# Antibody variants against the bacterial CRISPR-associated endoribonuclease Cas2

Target, Cas2: MAESKNWYLICYDIRDPKRWRQVYKQLEGYGERLQFSIFRCRLTPREREKLRWQLEKVLTEEDDLLIVGLCNQCIERVRACNRSGAWPVSQQNFKIF

Starting Fv, its residues marked HC (heavy) or LC (light) and numbered sequentially along each chain: VH: QVQLQESGPGLVKPSETLSLTCTVSGFSIGDAHWHWVRQAPGKGLEWLGVIARTGNIYYNTPFTSRLTISVDTSKNQFSLKLSSVTAADTAVYYCARLHSYEPDHWGQGTLVTVSS VL: EIVLTQSPDFQSVTPKEKVTITCRASQSVDFVLHWYQQKPDQSPKLLIKHADDLQSGIPSRFSGSGSGTDFTLTINSLEAEDAATYYCQQHPNNISTFGQGTKLEIK

A model of the two together, with the target as the first chain:
């Protein structure tokens, strides 16, 4: 049984261009870029910890990483405060039996 | 071993809707980004759109009014519908897992011909 | 929409020669540009990811370079099996495009 996924904003400020690219490459596979250094990801707890560990291997003391978990109420507020489609809901095109 | 297989009618009449399904086996569809790409005979590759792992859907700009991409997680499938087709939509259509944590993987492609 | 323009459209080359293919983007794509090879009746095959990352199983005669708007695919000492069409692709803003393609033929 797969673990449930939650939404996370992952914000980073990386001082070195090479380390910045390494972080970008890791996040690209898990989610989608919202801004230059902000990704939106849907992760299980296991994936979140794996990703955090992978990113911390790249980071140095001069770099910043912020991982923000979003609850359902937070997501509802994000949708209410932003343009339509900024936080899509899962599409369903079949009936559940 | 992941496998992707495109399926759907090979012949579509002009003005109707082209509908294709990509069936994914050996991998959970919720864990990657899934793309549609097409190639008209003798022409280059044309990116159509993606369902990101997050569930967000992005379309190539010229197709935003005609193209719908959707997912059916219970069948491990994702689909493409292109409305109001013309002969210009005749192409080989590929589904693919691209730019994900896992290595890229392309389906074999399926030719769809738009003709009366 | 970011337009990718490849050069040349077509090139006929002698085996063992060096080939350079360029891809120019209408806007910066930073380093998020990929190169594919496609042989007749086959699906595209990824050669280079993120401008210069040679993929596993791809011969070392292939290399990539560039950033921003100007990118280059280089094939050192061409082999007969390299006859194919080559495409660049970008996607840093989640909406992707391909270049128009460069066809290589080998004499």
């Amino acid at each position: 049984m797969a673990e449930s996924k939650n939404w996370y904003l992952i914000c980073y400020d990386i001082r070195d261009p090479k380390r910045w690219r390494q972080v970008y490459k890791q996040l690209e596979g898990y989610g989608e870029r919202l801004q230059f250094s902000i990704f939106r990801c849907r992760l299980t707890p296991r994936e979140r910890e794996k990703l955090r560990w992978q990113l911390e291997k790249v980071l140095t003391e001069e770099d910043d990483l912020l991982i923000v978990g979003l609850c359902n109420q937070c997501i509802e507020r994000v949708r209410a405060c932003n343009r339509s489609g900024a936080w899509p809901v899962s599409q369903q095109n079949f009936k559940i039996f | 071993q992941v496998q992707l297989q495109e399926s759907g009618p090979g012949l579509v009449k002009p003005s109707e809707t082209l509908s294709l399904t990509c069936t994914v086996s050996g991998f959970s569809i919720g864990d990657a980004h899934w793309h549609w790409v097409r190639q008209a005979p003798g022409k280059g590759l044309e990116w159509l759109g993606v369902i990101a792992r997050t569930g967000n859907i992005y379309y190539n700009t010229p197709f935003t009014s005609r193209l719908t991409i959707s997912v059916d997680t219970s069948k491990n499938q994702f689909s493409l519908k292109l409305s109001s087709v013309t002969a210009a939509d005749t192409a080989v259509y590929y589904c693919a897992r691209l730019h994900s944590y896992e290595p890229d993987h392309w389906g074999q492609g399926t030719l769809v011909t738009v003709s009366s | 929409e970011i337009v990718l323009t490849q050069s040349p459209d077509f090139q006929s080359v002698t085996p063992k020669e060096k080939v350079t293919i360029t891809c120019r983007a209408s806007q910066s794509v930073d380093f998020v540009l990929h190169w594919y090879q496609q042989k007749p009746d086959q699906s595209p095959k990824l050669l280079i990811k993120h401008a210069d990352d040679l993929q596993s199983g791809i011969p070392s005669r292939f290399s990539g370079s560039g950033s921003g708007t100007d990118f280059t695919l280089t094939i050192n000492s061409l082999e007969a099996e390299d006859a194919a069409t080559y495409y660049c692709q970008q996607h840093p803003n989640n909406i992707s495009t391909f270049g128009q393609g460069t066809k290589l033929e080998i004499k």

Every structure here is predicted, and every binding outcome is inferred from those models, not measured.

## HC asparagine 56 to arginine

This CDR-H2 mutation leaves computed binding about level. HC Asn56 hydrogen-bonds to target Glu32. The arginine gives up that bond and lies against Glu32 and Pro88, close to the target's Arg40, so added packing may be offset by repulsion. The start remains the running best.

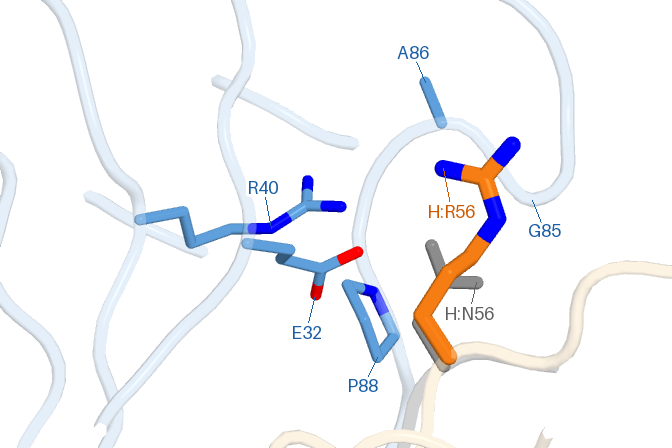
HC asparagine 56 (gray) to arginine (orange), with target Glu32, Arg40 and Pro88 (blue). Dashes in these pictures mark polar contacts in a single prediction; the description keeps to bonds found in a majority of the models.

## LC aspartate 53 to glutamate

Predicted affinity hardly moves with the longer acid in CDR-L2, and it is not kept. Either carboxylate forms a salt bridge with target Lys25. New hydrogen bonds elsewhere, to target Ser90 and Gln54, bring no evident benefit.

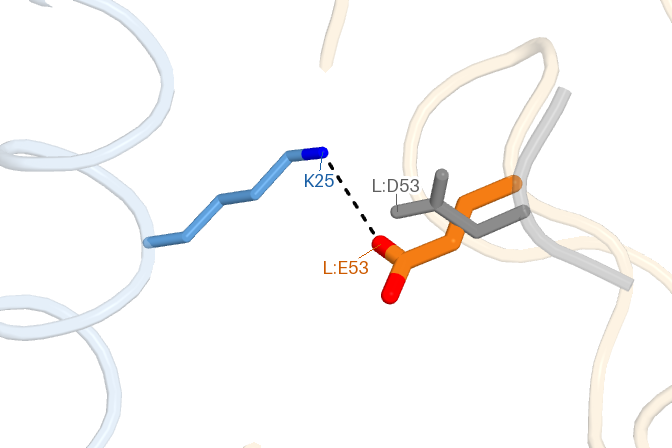
LC aspartate 53 to glutamate, with target Lys25.

## HC glycine 30 to glutamine

Adding this side chain to CDR-H1 makes little difference to the calculation, so glycine stays. The hydrogen bond to target Lys5 comes from the binder's backbone, which glutamine supplies equally well.

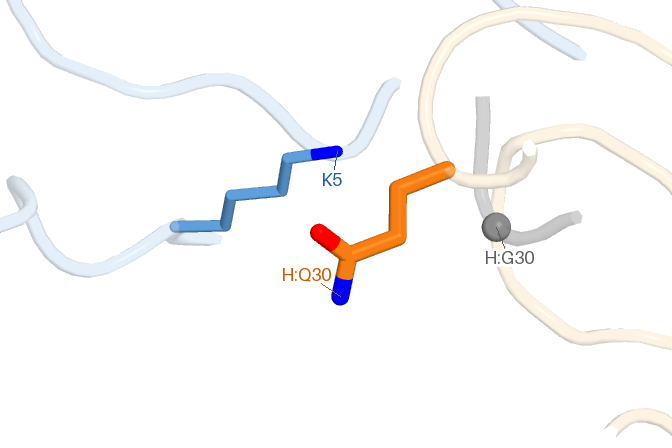
HC glycine 30 to glutamine, beside target Lys5.

## HC serine 100 to arginine, LC phenylalanine 31 to tyrosine

Computed binding goes down sharply, and both mutations are dropped. LC Phe31, in CDR-L1, rests on a helical patch of target Trp20, Arg21, Tyr24 and Lys25. Tyrosine retains only Arg21, and the antibody shifts on the target. In CDR-H3, HC Ser100 grazes target Gly29, while arginine finds no stable partner. The patch may not accommodate a hydroxyl, but the bulky arginine could also drive the shift.

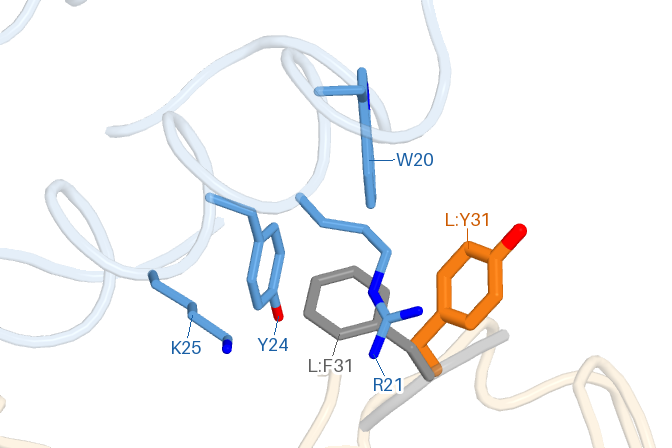
LC phenylalanine 31 to tyrosine, with target Trp20, Arg21, Tyr24 and Lys25.

## HC aspartate 31 to isoleucine, LC aspartate 30 to alanine

Removing both CDR1 acids leaves predicted affinity much the same, and the running best stands. Two salt bridges go: HC Asp31 to target Lys5, and LC Asp30 to target Arg21. Perhaps in compensation, isoleucine removes a like charge near target Glu47, and alanine touches target Phe36.

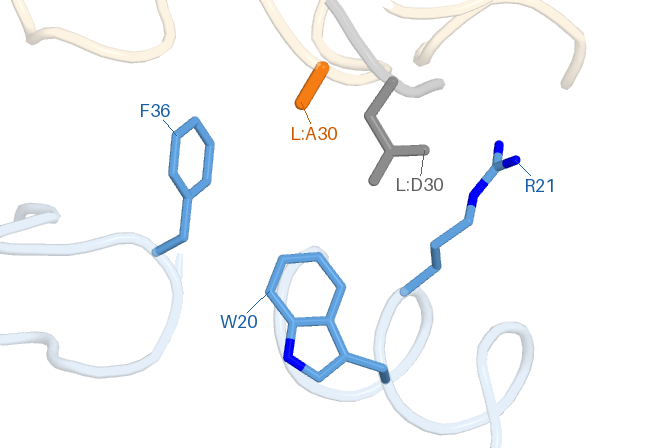
LC aspartate 30 to alanine, with target Trp20, Arg21 and Phe36.

## HC arginine 53 to glutamate, LC phenylalanine 31 to methionine

The calculation strongly disfavors this pair, which is discarded. The antibody cannot be placed reliably, so there are no new contacts to read. Reversing the charge of HC Arg53 in CDR-H2 would forfeit its salt bridge to target Glu47, and methionine lacks the flat ring that covers the helical patch. Either could be responsible.

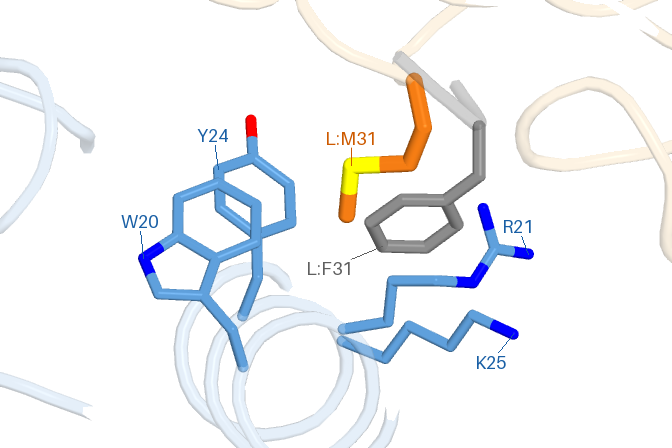
LC phenylalanine 31 to methionine, with target Trp20, Arg21, Tyr24 and Lys25.

## HC threonine 54 to methionine, HC asparagine 56 to histidine

With these CDR-H2 mutations the modelled interface deteriorates, and neither is kept. Methionine still meets target Trp7 but loses threonine's hydrogen bond to target Glu32. Histidine preserves asparagine's bond to that acid, and the loop gains bonds to target Pro88, Ser90 and Gln91. Meanwhile HC His33 stops packing against target Gly31, and LC Asn94 releases the backbone of target Arg33. The new contacts may come at the expense of the overall fit.

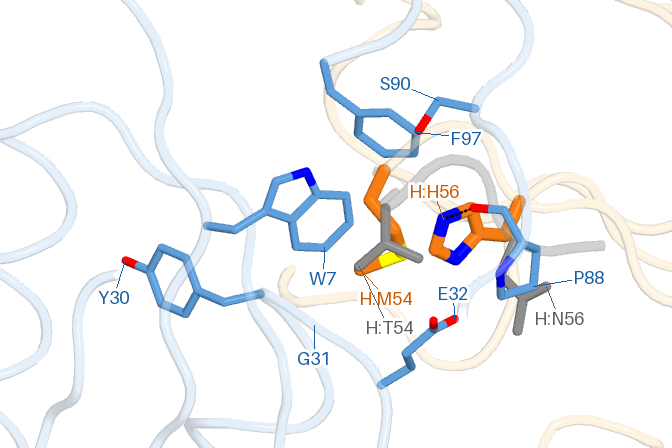
HC threonine 54 to methionine and asparagine 56 to histidine, with target Trp7, Glu32, Pro88 and Ser90.

## HC glycine 30 to histidine, HC tyrosine 58 to aspartate

Computed binding holds roughly steady, leaving the start as the running best. Histidine keeps the backbone bond to target Lys5. In CDR-H2, HC Tyr58 packs against and hydrogen-bonds to target Glu32, whereas aspartate puts a like charge beside it, and CDR-L3 loses hydrogen bonds too. The contacts do not explain why this is tolerated.

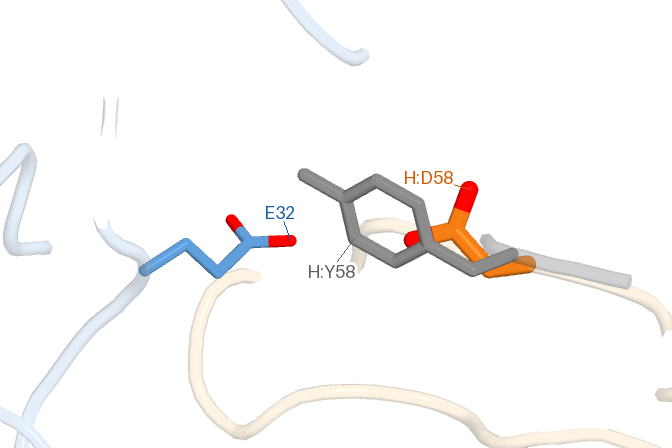
HC tyrosine 58 to aspartate, next to target Glu32.

## HC asparagine 56 to glycine, LC aspartate 30 to glutamate

Predicted affinity rises, and this design becomes the running best. Glycine gives up the hydrogen bond to target Glu32. The longer LC Glu30 trades a salt bridge with target Arg21 for one with Arg33 and leans on target Phe36, while HC Arg53 gains a bond to the backbone of target Arg42. Glutamate's reach or glycine's flexibility could be helping, but the two are not tested separately.

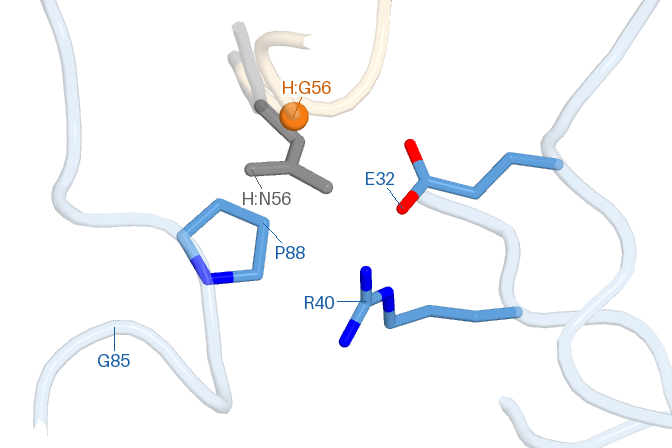
HC asparagine 56 to glycine, with target Glu32, Arg40 and Pro88.

## HC arginine 53 to aspartate

This charge reversal is predicted to weaken binding, so arginine stays. HC Arg53 lies along target Tyr30 and reaches Glu47 and the Arg42 backbone, whereas the short aspartate only brushes target Gly29, Tyr30 and Gly31. Arginine's length and charge seem to outweigh its awkward proximity to target Lys5.

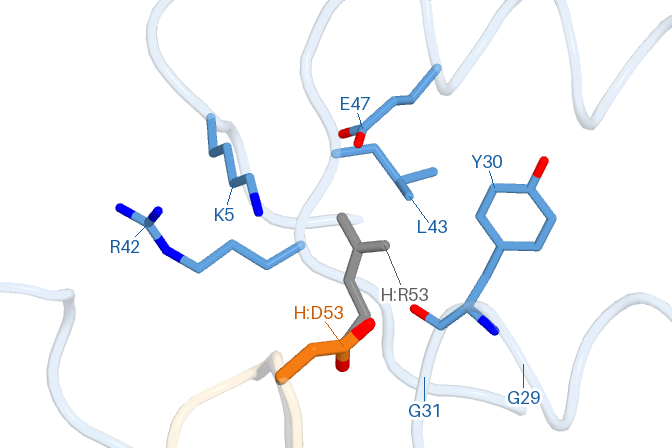
HC arginine 53 to aspartate, with target Lys5, Tyr30, Arg42 and Glu47.

## HC isoleucine 51 to arginine, LC valine 32 to threonine

Predicted affinity falls, and the pair is set aside. Neither residue at HC 51 in CDR-H2 steadily engages Cas2, and threonine in CDR-L1 meets target Tyr24 as valine does. Elsewhere, HC Arg53 loses its bond to target Arg42, and LC Asn93 and LC Asn94 lose theirs to target Arg33. That suggests an indirect disturbance of the loops by either mutation.

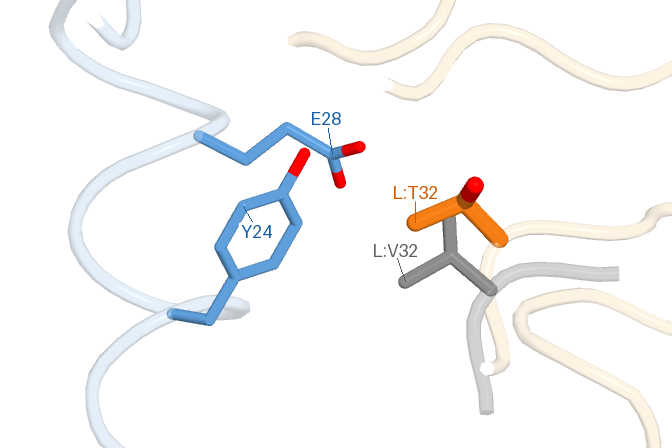
LC valine 32 to threonine, with target Tyr24 and Glu28.

## HC isoleucine 57 to phenylalanine, HC tyrosine 58 to threonine

The calculation is largely indifferent to these CDR-H2 mutations, and the running best is unchanged. HC 57 has no lasting target contact before or after. Threonine only skims target Glu32, again suggesting that the tyrosine's hydrogen bond is dispensable.

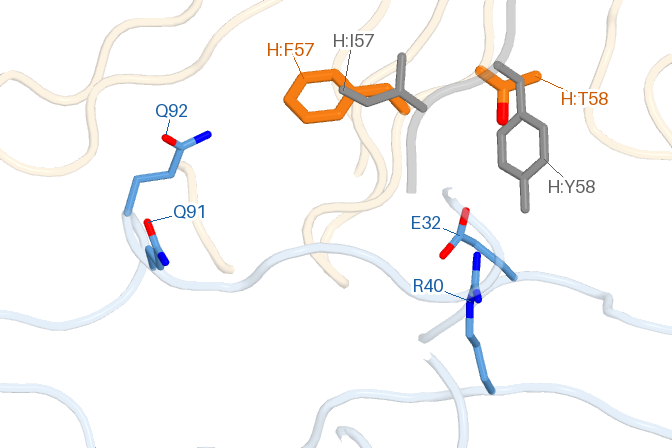
HC isoleucine 57 to phenylalanine and tyrosine 58 to threonine, with target Glu32, Arg40, Gln91 and Gln92.

## HC tyrosine 101 to leucine

With this CDR-H3 mutation the modelled interface improves, giving a new running best. Tyrosine packs against target Tyr30, and leucine covers both Tyr30 and neighboring Gly29. A compact, branched hydrophobe probably settles more closely onto the backbone that a glycine leaves exposed.

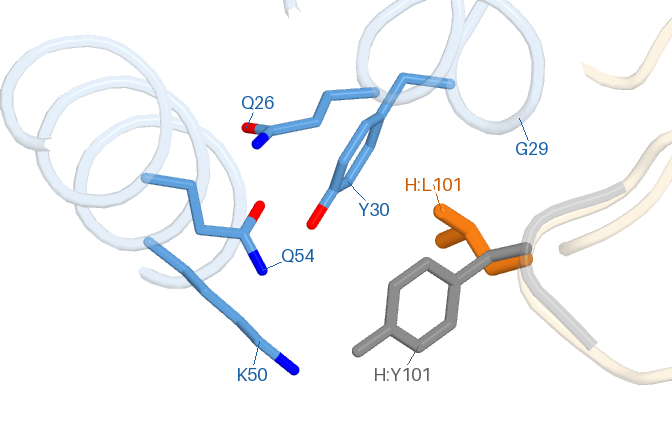
HC tyrosine 101 to leucine, with target Gly29 and Tyr30.

## HC arginine 53 to leucine, HC leucine 101 to asparagine

Computed binding goes down, and neither mutation is carried forward. HC Leu53 still contacts target Tyr30 but cannot pair with Glu47. HC Asn101 keeps the packing against target Gly29 and Tyr30 and adds a hydrogen bond to the Gly29 backbone. The missing salt bridge is a plausible cause, though burying a polar amide may also cost something.

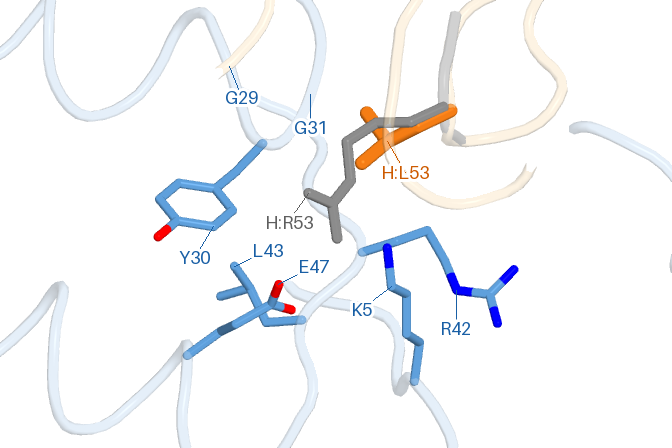
HC arginine 53 to leucine, with target Lys5, Tyr30 and Glu47.

## HC glycine 30 to serine

Predicted affinity is essentially unchanged, and glycine is retained. As with glutamine and histidine, the backbone bond to target Lys5 survives, so the side chain appears to matter little.

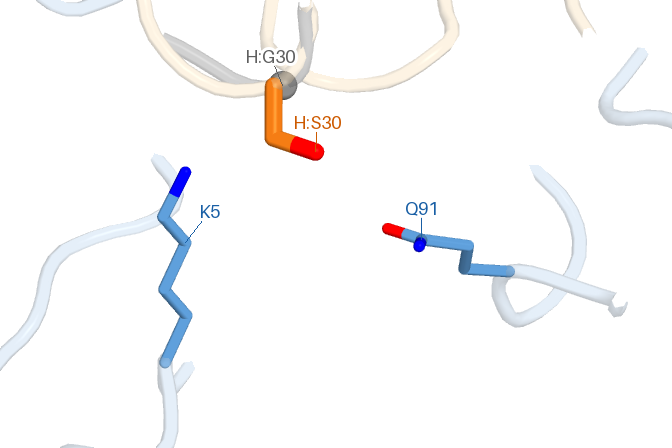
HC glycine 30 to serine, with target Lys5 and Gln91.

## HC glycine 30 to leucine, HC arginine 53 to histidine

This combination is disfavored by the calculation and is not kept. Leucine preserves the backbone bond to target Lys5. Histidine packs against target Tyr30 and hydrogen-bonds to its backbone and to Lys5, but the bridge to target Glu47 is gone. Given the tolerance of HC 30, losing arginine is the likelier cause.

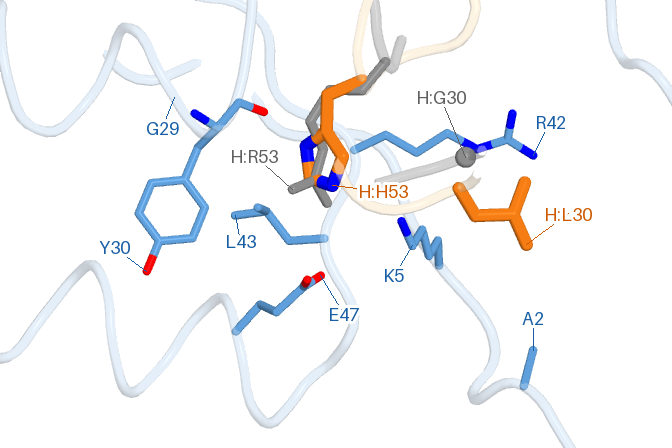
HC glycine 30 to leucine and arginine 53 to histidine, with target Lys5, Tyr30 and Glu47.

## The resulting design

The overall best carries HC asparagine 56 to glycine, LC aspartate 30 to glutamate and HC tyrosine 101 to leucine. Its computed binding is far above that of the start, and its interface is modelled with confidence.

Sequence: VH: QVQLQESGPGLVKPSETLSLTCTVSGFSIGDAHWHWVRQAPGKGLEWLGVIARTGGIYYNTPFTSRLTISVDTSKNQFSLKLSSVTAADTAVYYCARLHSLEPDHWGQGTLVTVSS VL: EIVLTQSPDFQSVTPKEKVTITCRASQSVEFVLHWYQQKPDQSPKLLIKHADDLQSGIPSRFSGSGSGTDFTLTINSLEAEDAATYYCQQHPNNISTFGQGTKLEIK

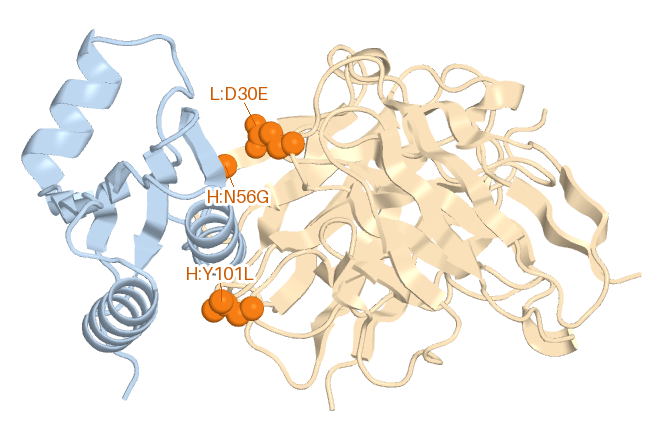
The final complex, with Cas2 pale blue, the antibody pale orange and side chains that differ from the start as orange spheres.

## What the predictions favor against Cas2

The clearest preferences are a long, positive side chain at HC 53, spanning target Tyr30 and Glu47, and a compact hydrophobe at HC 101, over target Gly29 and Tyr30. HC Gly56 and LC Glu30 are favored as a pair, with the acid reaching target Arg33.

Paired mutations suggest, less firmly, keeping phenylalanine at LC 31 on the helical patch, threonine at HC 54 beside target Trp7 and Glu32, and hydrophobic residues at HC 51 and LC 32. The model also retains polar contacts from positions never varied: HC His33, LC His50 and LC His91 to target Glu28, and LC 92 to 94 to target Arg33.

There is latitude at HC 30, HC 57 and HC 58, and either acid serves at LC 53. Above all, avoid replacing HC Arg53 or LC Phe31, since every design that does so has lower predicted affinity, even when it gains other polar contacts.